# A minibinder against a DUF4256 domain-containing protein

The binder covers a surface of the DUF4256 domain-containing protein where helices meet a β-sheet, with hydrophobic side chains bordered by lysines and acidic residues. All structures and binding effects here are computational predictions, not laboratory measurements.

Target: MIKKNKTSNKKELSPEEREELLRTLKTRFEKKMNYHKDLEWTKVQAKLEANIGKLWSLNEMEKTGGEPDVVGYDKITDEYIFL

Starting 94-residue binder: STFEFMGKYGPMKLEKDGNKITVSYRDGDDDPEQSFTIIFEDDEDDPNYLKITVKTSEGKEEIRRRYEDPESIAQAVKVTLKGKTYWLFAYDSP

Structure prediction before any mutation:
């Protein structure tokens, strides 16, 4: 009998992990509002929630101590930049 | 586009010019300004790949990743310079 050695590599946050990450990012965003005057958190959050796979990558930055925060929005590329 | 912000290790500036991002900072008082540059390009030979070029004071690195692999961290670029780690993440619209 041949056993399948396949493990799913789909990377998603649980609803609880997602909410915790978004809360952490929102708090960080609001602490630095002097740098974020042109940005609206609700718009940033909507893009994060629309791209669940990329949200997993952002959580990996957080778990490794990166402390990512949105630093700008590029209208030409329609991208939020985190660093 | 130019963004000034408080980074993890102090004040930083990020300049984005299309597919080129330059991050600038100082380590302290009289230290000179330092920077690193990241360039995102389509791979010339295979449209399924992204080429990422990272230029730092320590050299140049080219990274090749698949666009189609949603499970990779291809959207996040890690830069380690002098024991400090920086993560760049560009979060596009769906």
């Amino acid at each position: 009998m041949i056993k399948k050695n396949k493990t799913s590599n789909k990377k998603e946050l649980s609803p609880e992990e997602r909410e915790e990450l978004l809360r952490t990012l929102k708090t960080r965003f609001e602490k630095k509002m002097n740098y974020h005057k042109d940005l609206e958190w609700t718009k940033v959050q909507a893009k994060l929630e629309a791209n669940i796979g990329k949200l997993w990558s952002l959580n990996e930055m957080e778990k490794t101590g990166g402390e990512p925060d949105v630093v700008g929005y590029d209208k030409i590329t329609d991208e939020y930049i985190f660093l | 586009s130019t963004f000034e912000f408080m980074g993890k290790y102090g004040p930083m500036k990020l300049e984005k010019d299309g597919n080129k991002i330059t991050v600038s900072y100082r380590d302290g008082d009289d230290d000179p300004e330092q920077s690193f540059t990241i360039i995102f390009e389509d791979d010339e030979d295979d449209p399924n790949y992204l080429k990422i070029t990272v230029k730092t004071s320590e050299g140049k690195e080219e990274i090749r990743r698949r666009y189609e692999d949603p499970e990779s961290i291809a959207q996040a670029v890690k830069v380690t310079l002098k024991g400090k780690t920086y993560w760049l993440f560009a979060y596009d619209s769906p």

Each design mutates the parent, the best binder so far, and replaces it only by outranking it. Mutated residues belong to the binder, and their contact partners to the target.

## F5W+K16I

Q: Binder Phe5 rests on Val71 and Leu83, while Lys16 forms salt bridges with Asp74 and Glu79 and a hydrogen bond with Thr77. Does F5W+K16I weaken or strengthen the predicted association?

A: It weakens it, and no reliable pose emerges. Isoleucine cannot form salt bridges, and tryptophan may be too bulky.

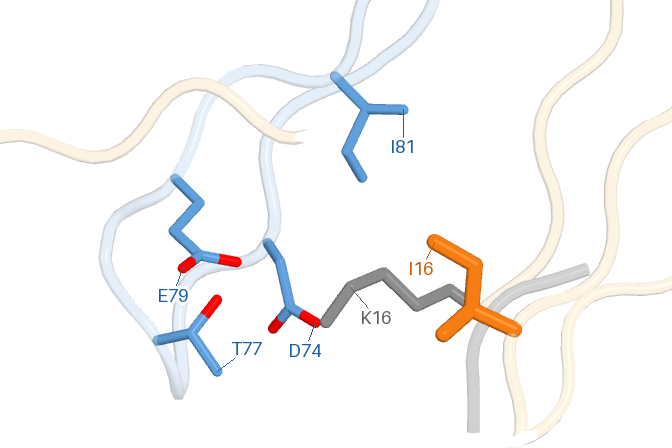
K16I near target Asp74, Thr77, Glu79 and Ile81, with the old side chain gray, the new orange and target residues blue. Throughout, dashed lines are the polar contacts of just the one model drawn; the discussion ignores those that don't recur across predictions.

## A74N+F89L

Q: Binder Ala74 has no steady contact; Phe89 lies against Lys54, Ser57, Leu58, Met61 and Phe82. Is predicted binding preserved in A74N+F89L?

A: It is preserved and improved, and this design becomes the parent. Leu89 keeps Lys54, Leu58, Met61 and the backbone pairing with Phe82, Asn74 grazes Ser57, and binder Ala76 reaches Met61. The smaller leucine may let its neighbors settle closer, though either mutation could be responsible.

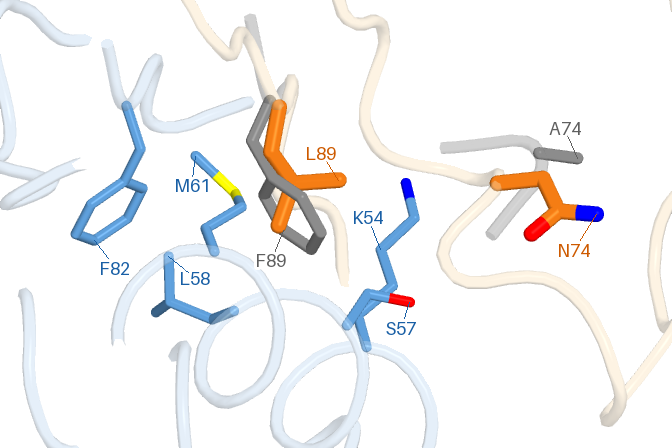
F89L and A74N near target Lys54, Ser57, Leu58, Met61 and Phe82.

## S1Y+Y91H

Q: Binder Ser1 grazes Asp74. Tyr91 nestles among helix and strand residues, hydrogen-bonding to the backbones of Leu48, Asn51 and Leu55. After S1Y+Y91H, does predicted binding go down?

A: Yes, and the pose becomes uncertain. Histidine is probably too short to reach the same backbone partners.

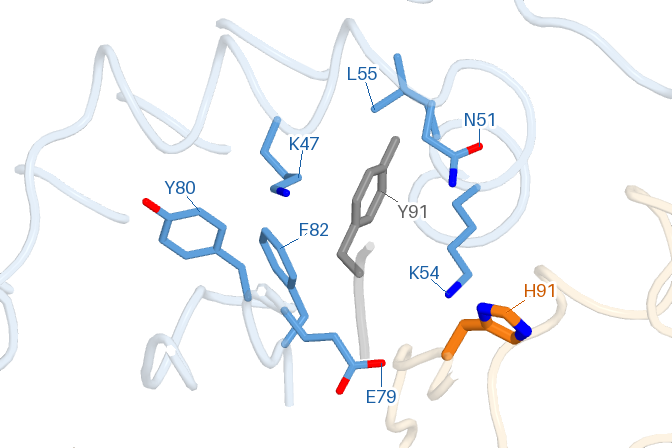
Y91H, overlaid on the parent's pose, near target Asn51, Leu55 and Phe82.

## F3L+F5W

Q: On the binder's first strand, Phe3 covers Val71, Gly72 and Tyr73, and Phe5 meets Val71 and Leu83. Is F3L+F5W predicted to be less sticky?

A: Yes, far less, with no dependable pose. Both designs containing Trp5 lose ground, which suggests crowding, but neither isolates it.

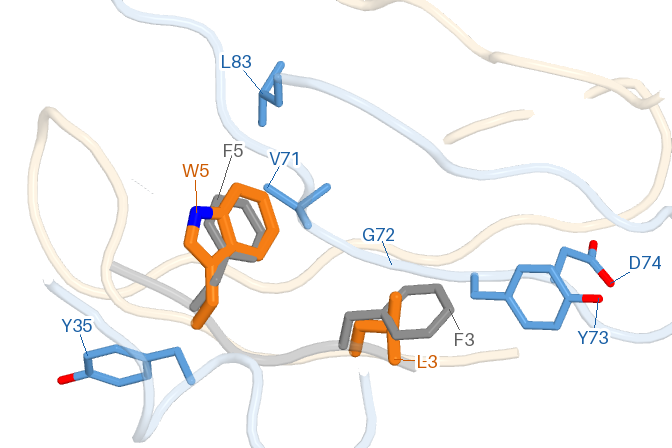
F3L and F5W near target Val71, Gly72, Tyr73 and Leu83.

## F5Y+K16H+F36H

Q: Binder Phe5 contacts Val71 and Leu83, Lys16 pairs with Asp74 and Glu79, and Phe36 brushes Leu83. Does F5Y+K16H+F36H weaken or strengthen the modelled association?

A: It weakens it greatly, leaving the placement unresolved. Added polarity near Leu83 and loss of the lysine's charge may both contribute.

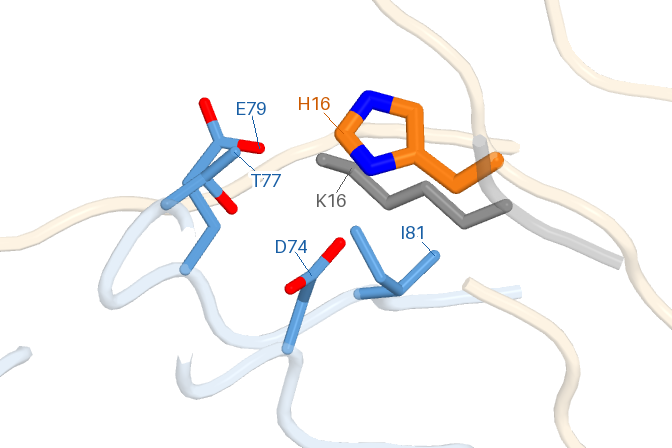
K16H near target Asp74, Thr77, Glu79 and Ile81.

## R66Q+E71D+L88A

Q: Binder Arg66 has no regular partner, Glu71 skims Asn9, and Leu88 sits on Ile81 and Leu83. Is predicted binding preserved in R66Q+E71D+L88A?

A: No, it is reduced. Gln66 and Asp71 make no lasting contact, and Ala88 only just reaches Leu83. Alanine probably leaves this hydrophobic patch poorly covered, despite new contacts there from binder Phe3 and Val23.

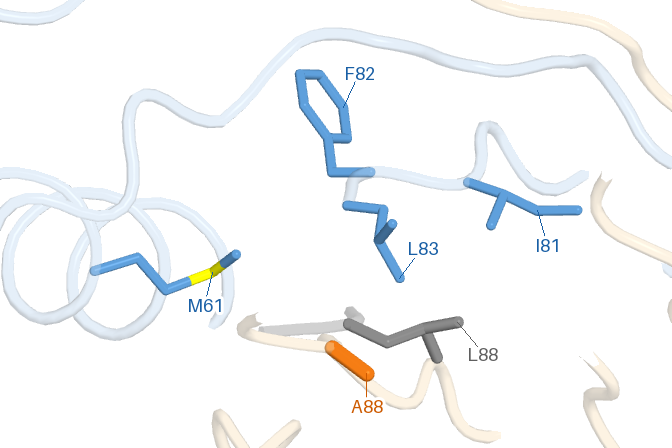
L88A near target Met61, Ile81, Phe82 and Leu83.

## F3E+A90L

Q: Binder Phe3 covers Val71 through Tyr73, while Ala90, on the last strand, makes only a backbone hydrogen bond to Lys54. After F3E+A90L, does predicted binding fall?

A: No, it rises sharply, and both mutations carry forward. Leu90 keeps the hydrogen bond and adds packing against Glu79 and Ile81, while Glu3 merely brushes Val71 and Gly72. Better coverage of the target's strand plausibly outweighs the lost aromatic contacts.

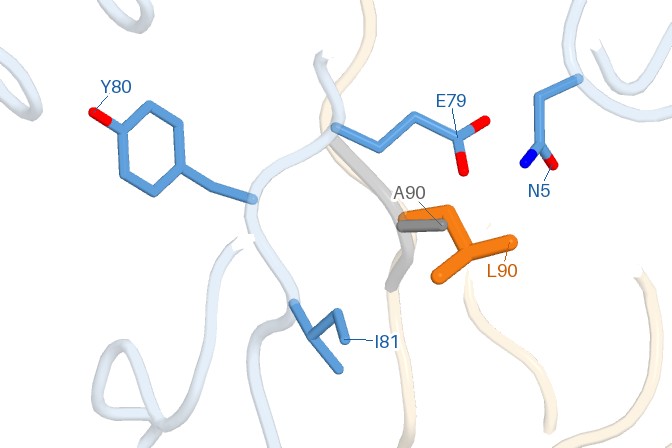
A90L near target Glu79, Tyr80 and Ile81.

## E41H+L90Y

Q: Binder Glu41 has no steady contact, and Leu90 lies over Glu79 and Ile81. Is E41H+L90Y expected to be less sticky?

A: Yes, much less. His41 finds no partner and Tyr90 retains leucine's, but binder Leu14 loses Ile81 and binder Lys16 loses its salt bridge to Glu79. The larger ring may push these neighbors aside.

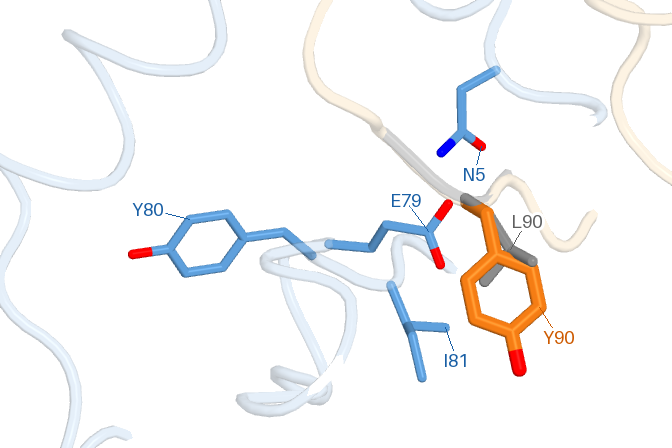
L90Y near target Glu79, Tyr80 and Ile81.

## V23M+L88D

Q: Binder Val23 and Leu88 both touch Leu83, and Leu88 also meets Ile81. Does V23M+L88D weaken or strengthen the computed association?

A: It weakens it severely, and no trustworthy pose remains. Burying aspartate's charge against hydrophobic side chains is the likely cost, though methionine could add crowding.

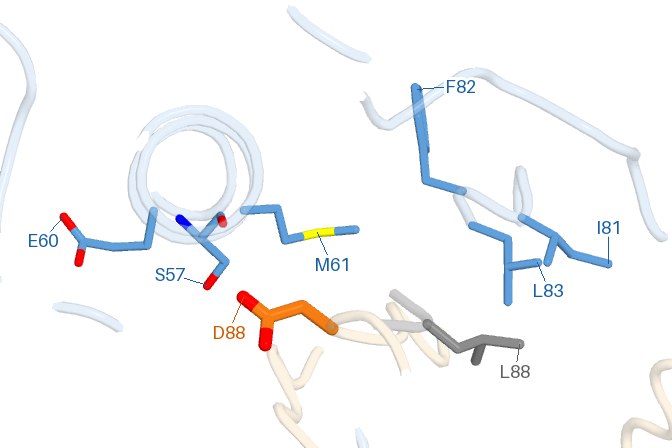
L88D, overlaid on the parent's pose, near target Ile81, Phe82 and Leu83.

## I73V+L88W

Q: Ile73, in the binder's helix, leans on Trp56, and Leu88 covers Ile81 and Leu83. Is predicted binding preserved in I73V+L88W?

A: No, it is greatly reduced, and the binder cannot be placed reliably. Tryptophan may be too large. Small, charged and bulky replacements for Leu88 all accompany losses, although always alongside other mutations.

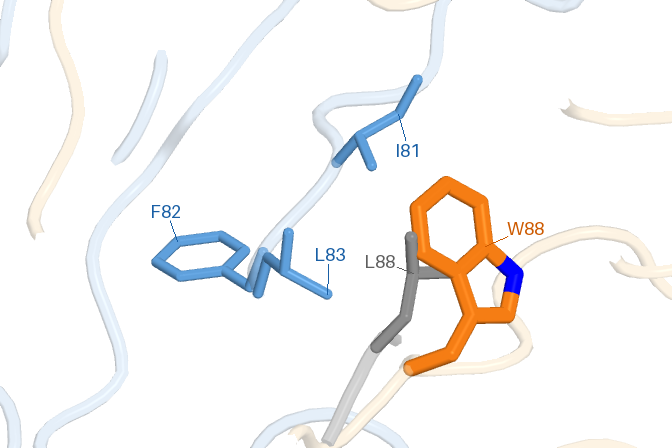
L88W near target Ile81, Phe82 and Leu83.

## Q75K+L89F

Q: Binder loop residue Gln75 touches Lys54 and makes a backbone hydrogen bond to Ser57; Leu89 meets Lys54, Ser57, Leu58 and Met61. After Q75K+L89F, does modelled binding go down?

A: Yes, steeply. Lys75 gains a salt bridge with Glu79 and Phe89 keeps most contacts, but the pose shifts, separating binder Ala76 from Met61 and binder Leu88 from Ile81. This fits a preference for leucine at 89, though Lys75 could also drive the shift.

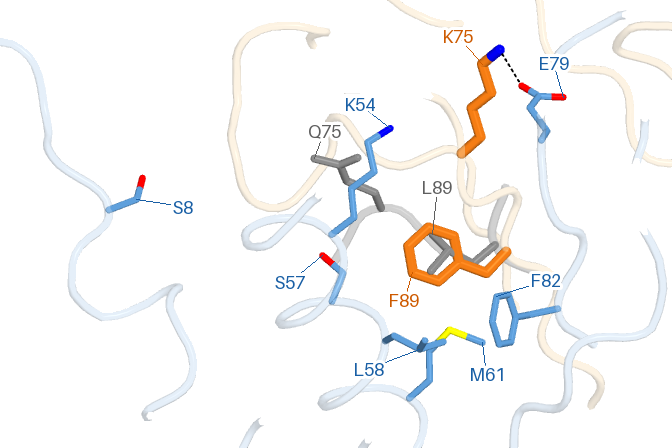
L89F and Q75K near target Lys54, Ser57, Leu58, Met61 and Glu79.

## K8R+R66H+Y86F

Q: Binder loop residue Lys8 hydrogen-bonds to the Gly65 backbone and touches Glu67; Arg66 and Tyr86 lack steady contacts. Is K8R+R66H+Y86F predicted to be less sticky?

A: No, it is predicted to be stickier and becomes the parent. Arg8 keeps the Gly65 bond and lies against Gly66, Phe86 grazes Leu83, and His66 has no partner. Arginine's flat guanidinium group may suit the exposed glycine backbone, but these small changes do not single out a cause.

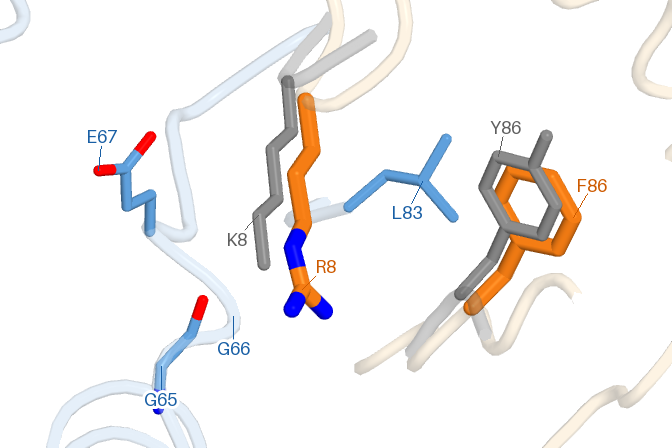
K8R and Y86F near target Gly65, Gly66, Glu67 and Leu83.

## R8H+I73W

Q: Binder Arg8 engages Gly65 and Gly66, while Ile73 now only skims Lys54. Does R8H+I73W weaken or strengthen the predicted association?

A: It weakens it. His8 trades both glycine contacts for a hydrogen bond to Glu67, and Trp73 gains nothing from its bulk. Histidine may lack the reach of lysine or arginine.

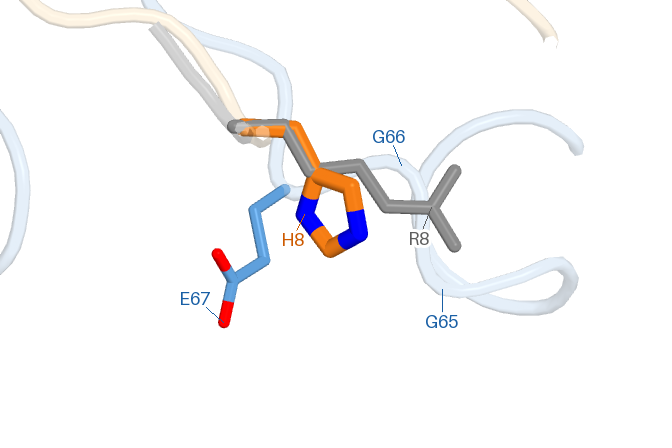
R8H near target Gly65, Gly66 and Glu67.

## E4M+A76H+W87I

Q: Binder Glu4 brushes Tyr35, and Ala76 and Trp87 both rest on Met61. Is computed binding preserved in E4M+A76H+W87I?

A: No, it is reduced. Those contacts persist and His76 adds a backbone hydrogen bond to Ser57, while binder Arg8 loses its bond to Gly65. The contacts offer no clear explanation, though isoleucine may cover methionine less well than an aromatic ring.

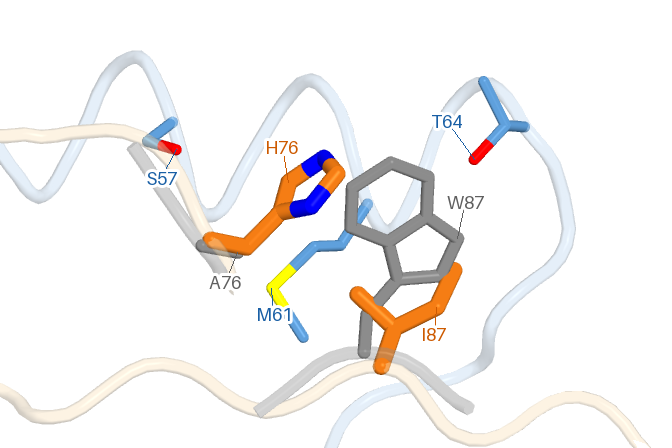
W87I and A76H near target Ser57, Met61 and Thr64.

## N74Q+S93N

Q: Binder Asn74 now sits against Gly53 and Lys54, with a backbone hydrogen bond to Ser57; Ser93 hydrogen-bonds to Lys47. After N74Q+S93N, does predicted binding drop?

A: Yes, it drops. Asn93 adds a bond to Asp78, but Gln74 only grazes Ser57, and binder Glu71 and Leu88 lose Lys11 and Ile81, respectively. Glutamine's extra methylene may spoil a close fit against the target's helix.

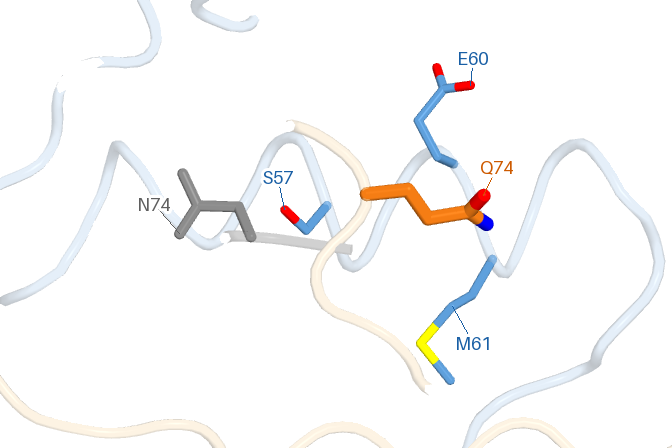
N74Q, with the parent overlaid on the new pose, near target Ser57, Glu60 and Met61.

## E71D+L89K

Q: Binder Glu71 touches Lys11, and Leu89 fits against Lys54, Leu58 and Met61. Is E71D+L89K expected to be less sticky?

A: Yes, far less. Asp71 still touches Lys11. Lys89 keeps Leu58 and the backbone pairing with Phe82 but loses Lys54 and Met61. A positive charge probably suits this hydrophobic site poorly, especially beside target Lys54.

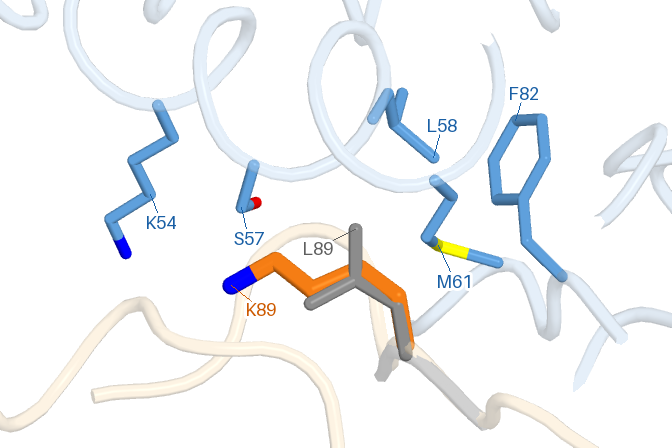
L89K near target Lys54, Leu58, Met61 and Phe82.

## D92L+P94I

Q: In the binder's tail, Asp92 hydrogen-bonds to Asn51 and forms a salt bridge with Lys54, but lies near like-charged Glu79. Pro94 rests on Ala50 and Asn51. Does D92L+P94I weaken or strengthen the modelled association?

A: It weakens it greatly. Leu92 touches only Glu79, Ile94 has no stable contact, and binder Tyr91 loses packing against Leu55 and Leu58. Losing the tail's anchors apparently outweighs any relief from repulsion.

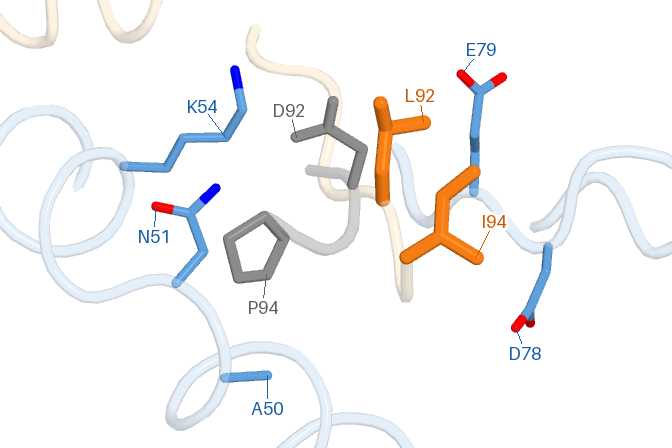
D92L and P94I near target Ala50, Asn51, Lys54 and Glu79.

## Q34E+Y91L

Q: Binder Gln34 has no steady partner. Tyr91 reaches Leu55 and Leu58 and hydrogen-bonds to the backbones of Leu48, Asn51 and Leu55. Is predicted binding preserved in Q34E+Y91L?

A: No, it is reduced. Glu34 remains unengaged. Leu91 keeps much of the packing and the backbone pairing with Tyr80, but loses Leu55, Leu58 and those three hydrogen bonds. As with histidine, the likely shortfall is tyrosine's length and hydroxyl.

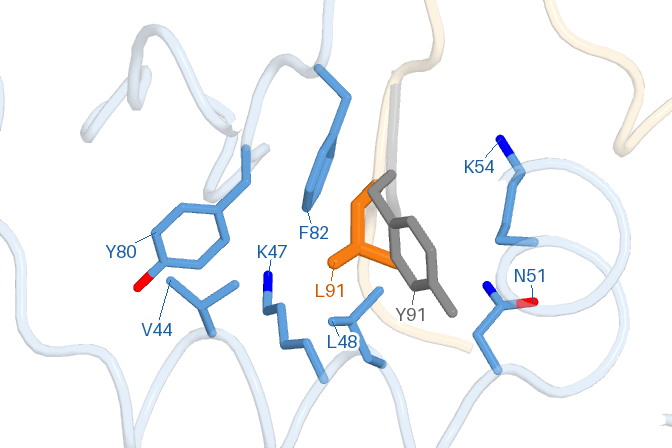
Y91L near target Lys47, Leu48, Asn51, Tyr80 and Phe82.

## What this target wants from a binder

The best design is the one produced by K8R+R66H+Y86F, which also inherits A74N+F89L and F3E+A90L. It ranks far above the start and has a confidently predicted interface.

Final binder: STEEFMGRYGPMKLEKDGNKITVSYRDGDDDPEQSFTIIFEDDEDDPNYLKITVKTSEGKEEIRRHYEDPESINQAVKVTLKGKTFWLLLYDSP

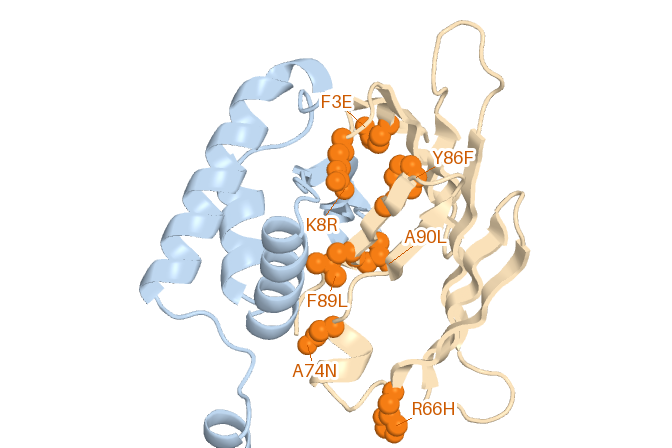
The final complex, with the target pale blue, the binder pale orange and side chains that differ from the start as orange spheres.

The predictions favor a binder strand that pairs with target Tyr80 and Phe82 through the backbones of binder positions 91 and 89. Facing the target's helices, they favor tyrosine at 91 for packing and hydrogen bonds, leucine at 89, and tryptophan at 87 against target Met61. On the strand's other face, they favor leucines at 88 and 90, which join binder Phe5, Met12 and Leu14 in covering target Val71, Ile81 and Leu83.

Around the rim, the favored binder residues are Arg8 at the target's glycine loop, Lys16 near its acidic residues, a compact Asn74 against its helix, and Asp92 and Pro94 holding the tail.

The predictions disfavor charge at binder positions 88 and 89, larger aromatic side chains at 5 and 88 through 90, and shorter side chains at 8, 88 and 91. Because every design changes several residues together, each of these preferences remains an inference.